# Reading a minibinder interface on nucleoside 2-deoxyribosyltransferase

The starting design is an 81-residue minibinder that rests two helices against nucleoside 2-deoxyribosyltransferase from Planctomycetia. Every structure and every verdict on binding here comes from computation, not from experiment.

Target sequence: MRFFLAGIMQGSLAEPRIHDQDYRRRIKQLLAGHFPDAQIYDPLANHAQSIRYDDQLGRQVFFRHNAMCRDVDVLLAFLPEASMGTAIEMWEAYRHGAAVITISPLAHNWTVKFLSHAVYPDIDHFAADLESGRLKERISQVLSGSTRSP

Starting binder: SEEEELADEREELFLEFTKLLNEFERKAPDKEEEENRLFTDYMFLQMKFDDADTPEEKKAVLKKMKEFIKDLKEIVEELDQ

Predicted structure:
Amino acid sequence: MRFFLAGIMQGSLAEPRIHDQDYRRRIKQLLAGHFPDAQIYDPLANHAQSIRYDDQLGRQVFFRHNAMCRDVDVLLAFLPEASMGTAIEMWEAYRHGAAVITISPLAHNWTVKFLSHAVYPDIDHFAADLESGRLKERISQVLSGSTRSP
Amino acid sequence: SEEEELADEREELFLEFTKLLNEFERKAPDKEEEENRLFTDYMFLQMKFDDADTPEEKKAVLKKMKEFIKDLKEIVEELDQ
């Protein structure tokens, strides 16, 4: 099962924190523990040097990551704050039948509310629902009900 | 250092991959789904490199990246305009 980790995993914090790696590591560990065949893509970790990309490379990476969201099984959005880039990624995943799972306090934001198949206020709530098996069942329902091209 | 050399090679291969994928897009604009799959598969190879714990494991992933790029070169060369 292929996961795309969208949103502000490291850059959502006002300053670097000791626990920034703990957030990302915790999410990856939780996913790996409950989805034994999980392949987890983290675009922020992969393109940490993107500030140095020229416009040609930056444009191609931007559009290709948006297109990548069409090919994953699950998009997990971490949105402590609104992000235009993440909203585009959520839309691409949603309209192509991926499960969109969102961790955000912004439950009344229409992008979060309407593009998400599940919304959790924080990582602890996400972890609890994943541990219970309900989130895994929800993901399976979404993927089995979607009209995805083979 | 060895770790820096491996990271430099990873980045060099990414730039080479990007050039080849740009050429694929130019030669086969009607194959957007295949282009997206090629990009997606290569990005997951980069995650395997980043998640590898040892230099030996990282070298094994770099070998797979080079094989992927070799296969992509053959695909691109077979696309005539």

The binder's first helix runs past target Asn46, His47, Gln60 and Arg64. Its second lays phenylalanines and methionines over a surface that includes target Tyr41 and Met68, while acidic side chains pair with target Arg2, Arg64 and Arg70. Each mutant carries one substitution and is compared with the baseline, the best design up to that point.

## 1. Leu21→Phe

Binder Leu21, in the first helix, lies against target Arg64. What happens with an aromatic ring in its place?

Result: Predicted binding is greatly reduced, and the baseline stays. The mutant has no reliable docked structure to inspect, but leucine's particular shape may matter beside this arginine.

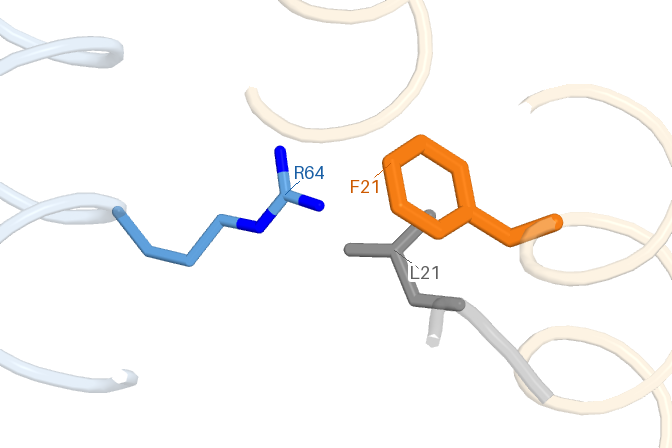
Leu21→Phe beside target Arg64, with the old side chain gray, the new one orange and target residues blue. Only one of the repeated predictions is pictured each time, with dashes for its possible hydrogen bonds; only those that persist from model to model count as bonds in the text.

## 2. Phe39→Pro

Binder Phe39, in the second helix, covers target Arg64, His65 and Met68. How does proline fare here?

Result: The mutant ranks worse and is dropped. Of those three partners, proline keeps only Arg64, and contacts shift elsewhere on both helices. Lost aromatic surface is a likely cause, perhaps compounded by proline's tendency to distort a helix.

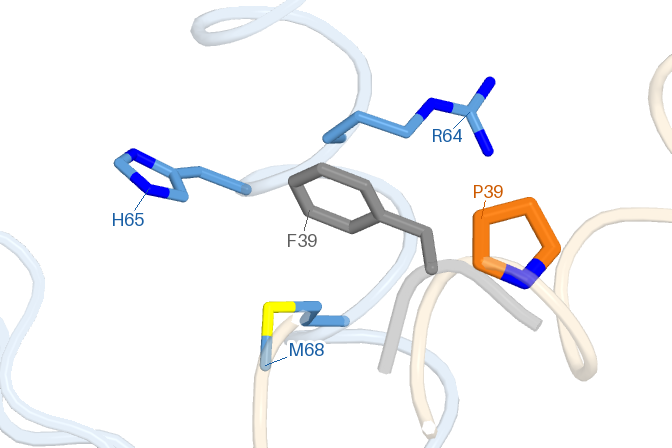
Phe39→Pro with target Arg64, His65 and Met68.

## 3. Leu21→Tyr

What if binder Leu21, packed against target Arg64, becomes a ring bearing a hydroxyl?

Result: This substitution is predicted to weaken binding sharply and is not kept. As with phenylalanine, no trustworthy binding arrangement emerges. The added hydrogen-bonding group apparently cannot make up for losing leucine's fit.

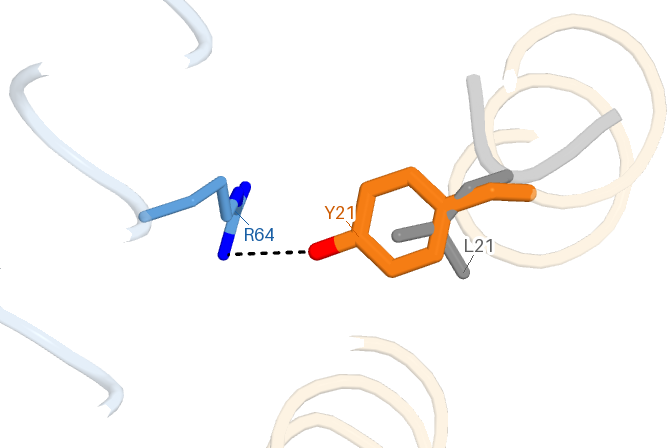
Leu21→Tyr next to target Arg64.

## 4. Arg37→Gln

Binder Arg37, in the second helix, only grazes target Asp71. Does neutral glutamine make a difference?

Result: Predicted binding is essentially unchanged, so the baseline keeps arginine. Glutamine just brushes target Arg2. Neither side chain engages firmly, which suggests the charge here contributes little.

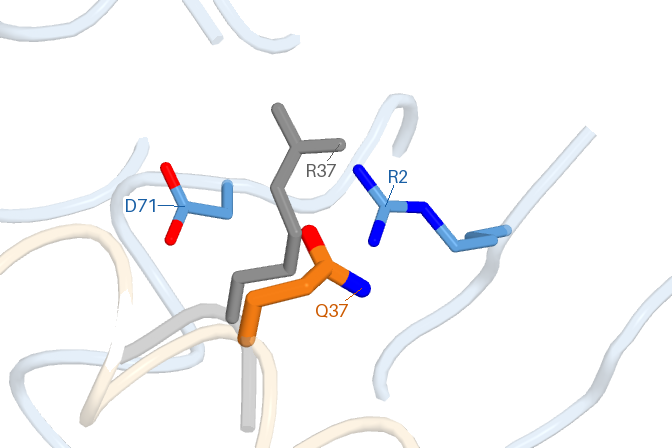
Arg37→Gln with target Arg2 and Asp71.

## 5. Phe39→Trp

Binder Phe39 sits on target Arg64, His65 and Met68. What does the larger ring system of tryptophan do?

Result: Predicted binding is improved, and this mutant becomes the baseline. Trp39 retains all three partners, reaches target Val61 and hydrogen-bonds to the backbone of target Arg64. One turn away, binder Asn36 gains hydrogen bonds to target Asp71 and the backbones of target Ala67 and Met68. The indole probably helps by offering both a broader face and an NH donor, which phenylalanine lacks.

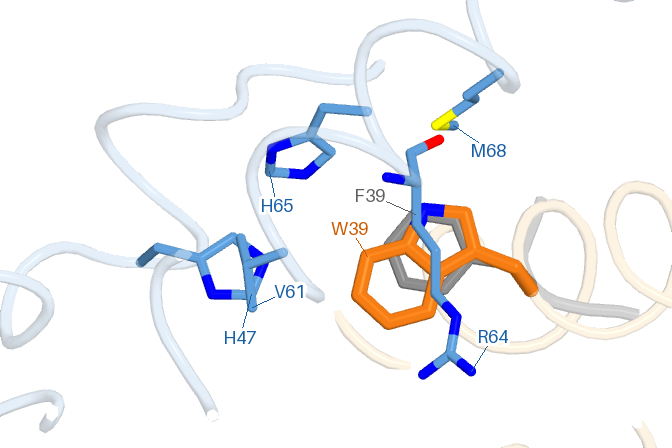
Phe39→Trp among target His47, Val61, Arg64, His65 and Met68.

## 6. Leu21→Val

Binder Leu21 leans on target Arg64. How does the smaller valine compare?

Result: The mutant is predicted to bind far worse, and leucine stays. Valine hardly reaches Arg64, and binder Trp39 loses its hydrogen bond to that residue's backbone. Since larger rings also rank poorly, the site seems to need a specific reach and shape.

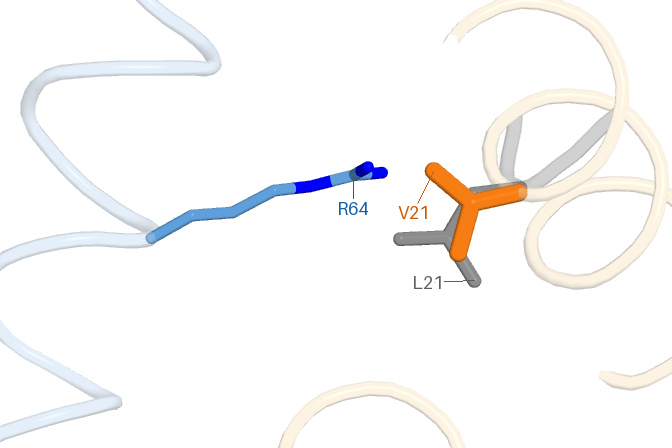
Leu21→Val beside target Arg64.

## 7. Asp50→His

Binder Asp50, in the second helix, makes only glancing contact with target Ala45 and Asn46. What follows from histidine here?

Result: The mutant ranks about level with the baseline and is not adopted. His50 packs against target Asn46 and hydrogen-bonds to it, while binder Arg10 loses its bond to the same residue. The gain and the loss may cancel.

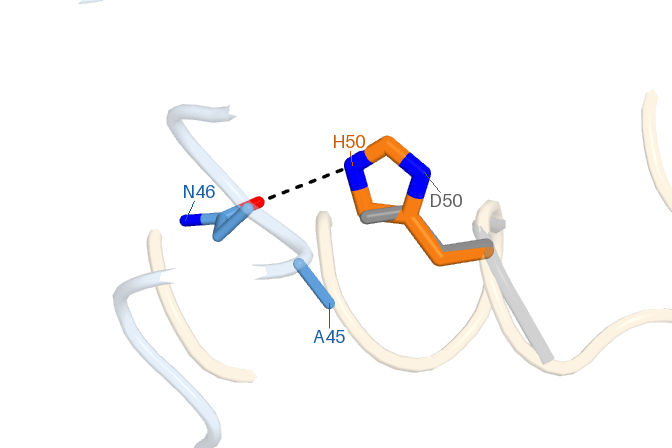
Asp50→His with target Ala45 and Asn46.

## 8. Glu33→Gln

Binder Glu33, in the second helix, skims Pro150 at the end of the target chain. Does removing its charge matter?

Result: Predicted binding holds about steady, and the baseline is retained. Gln33 has no lasting partner on the target, as suits a peripheral position. Binder Trp39 also loses its backbone hydrogen bond, with no evident cost.

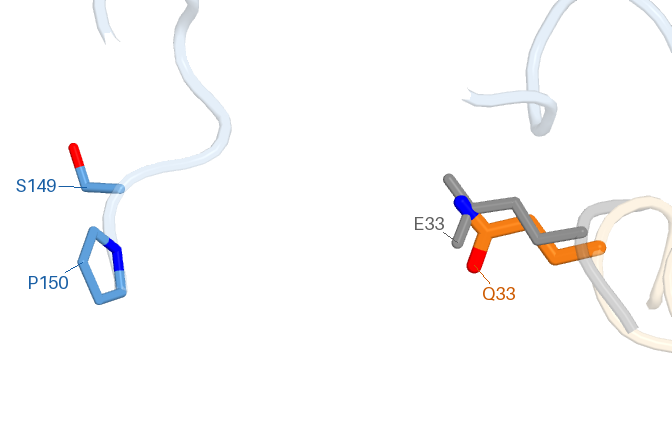
Glu33→Gln near target Ser149 and Pro150.

## 9. Phe44→Gln

Binder Phe44, in the second helix, spans target Met68 and the strand residues Arg2, Gln39, Ile40 and Tyr41. How does a polar amide serve here?

Result: The substitution is predicted to diminish binding severely and is discarded. The mutant cannot be placed on the target with confidence. A flexible amide probably cannot replace a broad nonpolar ring that bridges strands and a helix.

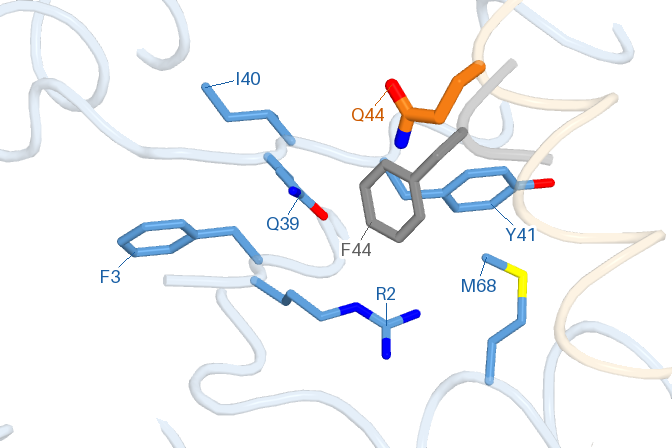
Phe44→Gln with target Arg2, Phe3, Gln39, Ile40, Tyr41 and Met68.

## 10. Met47→Gln

Binder Met47, in the second helix, touches target Tyr41, Asp42 and Asn46. How does a polar amide serve at this position?

Result: The substitution is predicted to boost binding and joins Trp39 in the baseline. Gln47 still lies against Tyr41 and now hydrogen-bonds to the backbone of Asp42. Binder Asp50 gains a bond to target Asn46 as binder Arg10 gives one up. Glutamine has roughly methionine's reach, and its amide likely suits the exposed backbone where the target's strand becomes a loop.

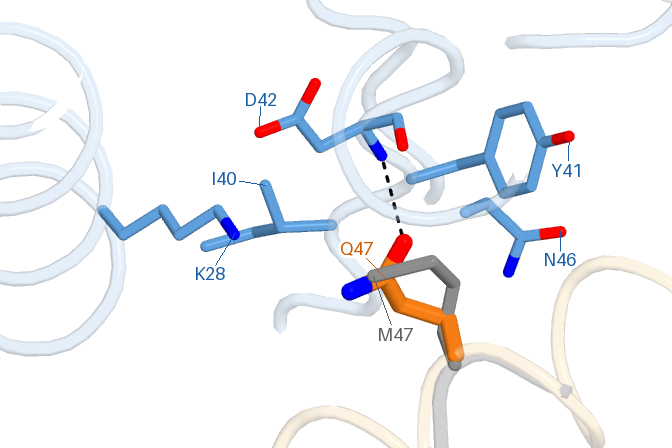
Met47→Gln with target Lys28, Ile40, Tyr41, Asp42 and Asn46.

## 11. Asp8→Glu

Binder Asp8, in the first helix, has no steady contact with the target. What does a longer acidic side chain do?

Result: Predicted binding is about the same, and aspartate remains. Glu8 finds no partner either, so the extra methylene presumably has nothing to act on.

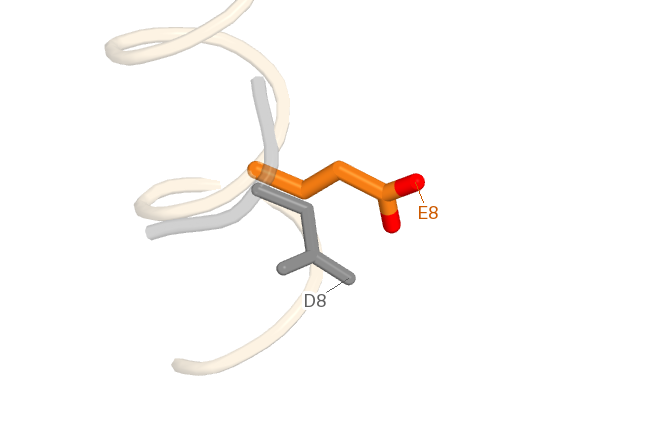
Asp8→Glu, with no target residue close enough to be drawn.

## 12. Gln46→Asn

Binder Gln46, in the second helix, both packs against and hydrogen-bonds to target Asn46. What if its amide sits one carbon closer to the backbone?

Result: Predicted binding is reduced, so glutamine stays. The new asparagine keeps the hydrogen bond but not the packing. Binder Asp50 loses its bond to target Asn46, binder Arg10 its bond to that residue's backbone, and binder Phe14 its contact with target Leu57. Binder Gln47 picks up contacts, apparently too little to compensate. Glutamine's length may set the spacing for this polar cluster.

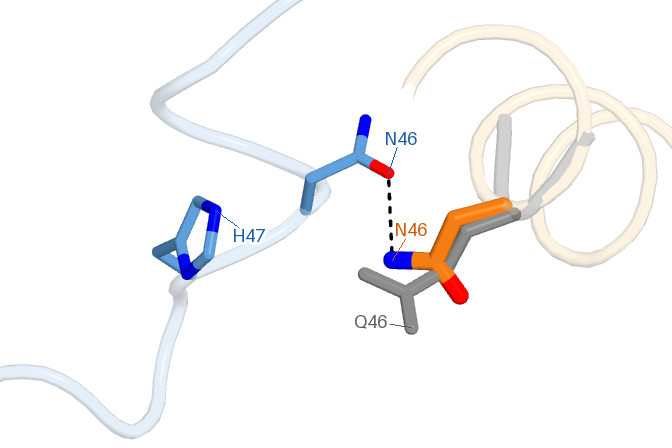
Binder Gln46→Asn beside target Asn46 and His47.

## 13. Met43→Leu

Binder Met43, in the second helix, rests on target Tyr41 and Met68. How does branched leucine compare?

Result: The mutant ranks much like the baseline and is not carried forward. Leu43 keeps both partners, suggesting that either nonpolar side chain fills the space. On the first helix, binder Glu11 gains contacts with target Gln49 and Tyr53, while binder Phe14 loses target His47 and Leu57.

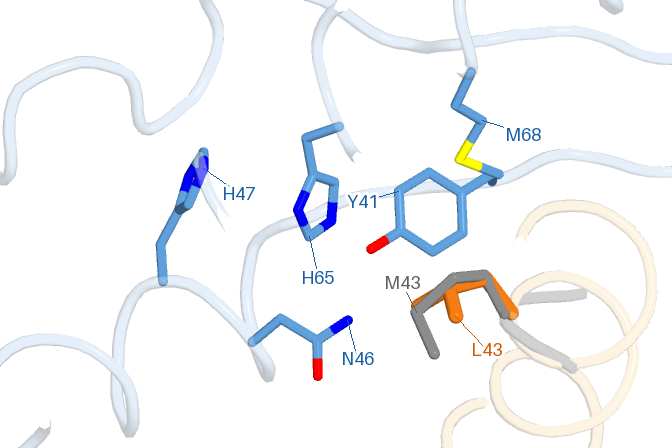
Met43→Leu with target Tyr41, Asn46, His47, His65 and Met68.

## 14. Phe44→Leu

In the current baseline, binder Phe44 contacts target Arg2, Gln39, Tyr41, Met68 and Val72. What happens with a smaller side chain that is still nonpolar?

Result: The mutant is predicted to bind worse and is set aside. Leu44 only brushes target Gln39 and Tyr41, and binder Asn36 loses its bonds to the backbones of target Ala67 and Met68. The drop is milder than with glutamine, implying that nonpolar character helps but the ring's breadth is also needed.

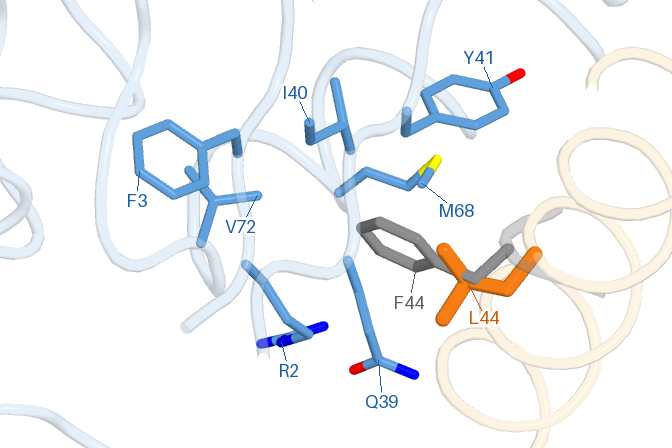
Phe44→Leu with target Arg2, Gln39, Tyr41, Met68 and Val72 among the residues drawn.

## 15. Leu21→Ile

Binder Leu21 packs against target Arg64. Does its isomer, isoleucine, behave the same way?

Result: The mutant ranks far worse, leaving the baseline in place. No dependable docked structure is found. Isoleucine matches leucine in size but branches nearer the backbone, so shape is the likely issue, though contacts alone do not explain so large a drop.

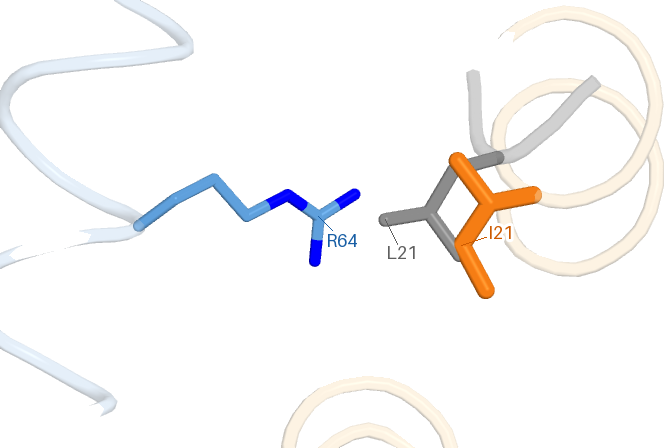
Leu21→Ile next to target Arg64.

## 16. Glu11→Ala

Binder Glu11, in the first helix, lightly touches target Gln49 and Tyr53. What comes of trimming it to alanine?

Result: The substitution is predicted to weaken binding and is not retained. Ala11 makes no steady target contact. Binder Phe14 loses target Leu57, and bonds around target Asn46 rearrange, with binder Gln46 losing its own. Glutamate may help position this end of the binder, although its faint contacts do not clearly account for the result.

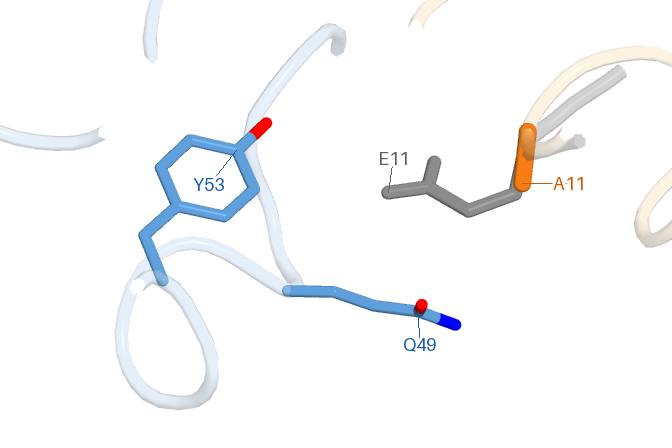
Glu11→Ala with target Gln49 and Tyr53.

## 17. Phe14→Tyr

Binder Phe14, in the first helix, nestles against target His47 and Leu57. What does adding a hydroxyl do?

Result: Predicted binding is reduced by a large margin, and phenylalanine stays. Tyr14 makes only marginal contact with target His47 and Val61, and binder Arg10 and Asn36 lose hydrogen bonds to the target's backbone. The hydroxyl may lack room or a polar partner, shifting both helices.

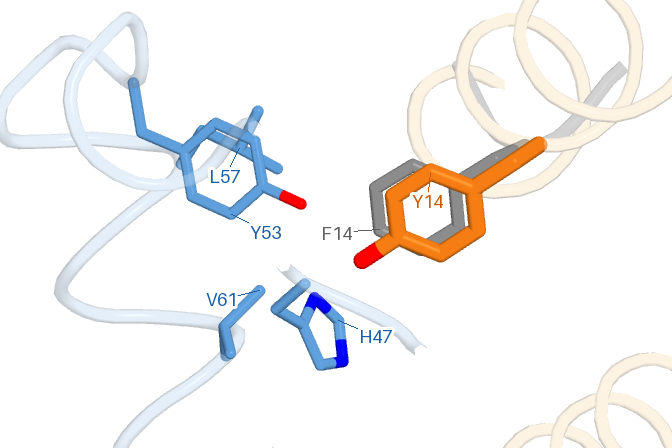
Phe14→Tyr among target His47, Tyr53, Leu57 and Val61.

## 18. Glu32→Thr

Binder Glu32, in the second helix, forms a salt bridge with target Arg70. How does short, neutral threonine fare?

Result: Predicted binding is effectively unchanged, and the baseline keeps glutamate. Thr32 has no regular contact with the target. The lost bridge may be worth little because water competes for both charges.

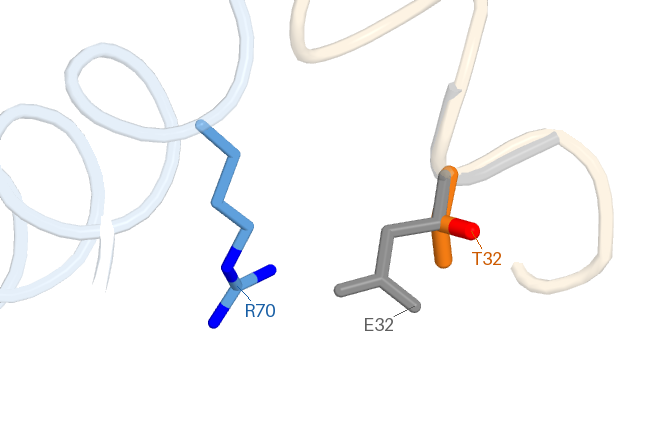
Glu32→Thr near target Arg70.

## 19. Trp39→Gln

Binder Trp39 covers target Val61, Arg64, His65 and Met68 and hydrogen-bonds to the Arg64 backbone. What happens with glutamine, another hydrogen-bond donor?

Result: The mutant is predicted to bind much worse and is dropped. It yields no credible docked structure. Taken with the proline and phenylalanine results, this suggests that aromatic surface is the main requirement and a donor alone cannot replace it.

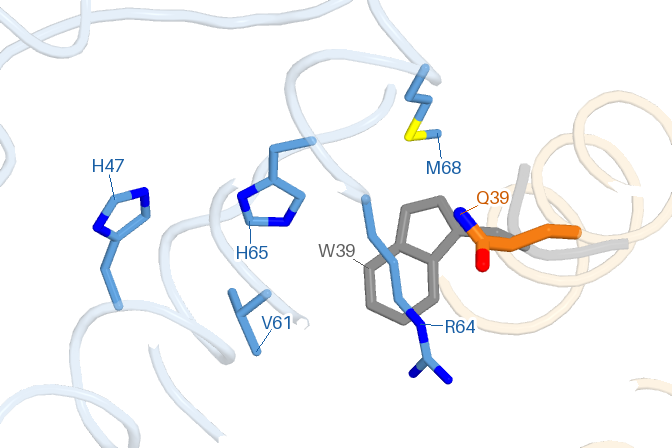
Binder Trp39→Gln with target His47, Val61, Arg64, His65 and Met68.

## The final design

The best design carries Phe39→Trp and Met47→Gln. It ranks far better than the starting design, and its interface is predicted with confidence.

Final binder: SEEEELADEREELFLEFTKLLNEFERKAPDKEEEENRLWTDYMFLQQKFDDADTPEEKKAVLKKMKEFIKDLKEIVEELDQ

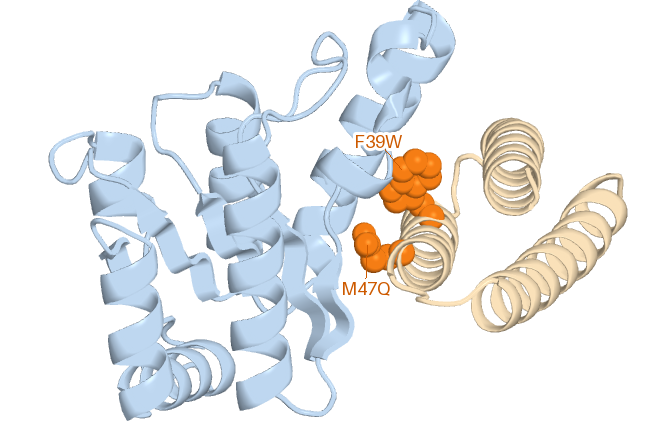
The whole final complex, with the target pale blue, the binder pale orange and the side chains that differ from the start as orange spheres.

## What does this target want from a binder?

The predictions favor four well-fitted hydrophobic side chains on the binder. Position 39 does best with tryptophan, covering the target helix from Val61 to Met68. Position 44 favors phenylalanine across target Tyr41, Met68 and their neighbors. Position 14 favors phenylalanine against target His47 and Leu57, and position 21 favors leucine against target Arg64. Binder position 43 is more forgiving, accepting methionine or leucine.

Around target Asp42 and Asn46, the predictions favor polar side chains with enough reach: glutamine at binder positions 46 and 47, with Glu11 retained. Binder positions 8, 32, 33, 37 and 50 tolerate the substitutions tried, even where a salt bridge is lost or a hydrogen bond gained.

The predictions argue against replacing the binder's rings at 39 and 44 with smaller or polar side chains, adding a hydroxyl at 14, or shortening 11 or 46. At 21 they disfavor both aromatic and β-branched replacements, even one exactly the size of leucine.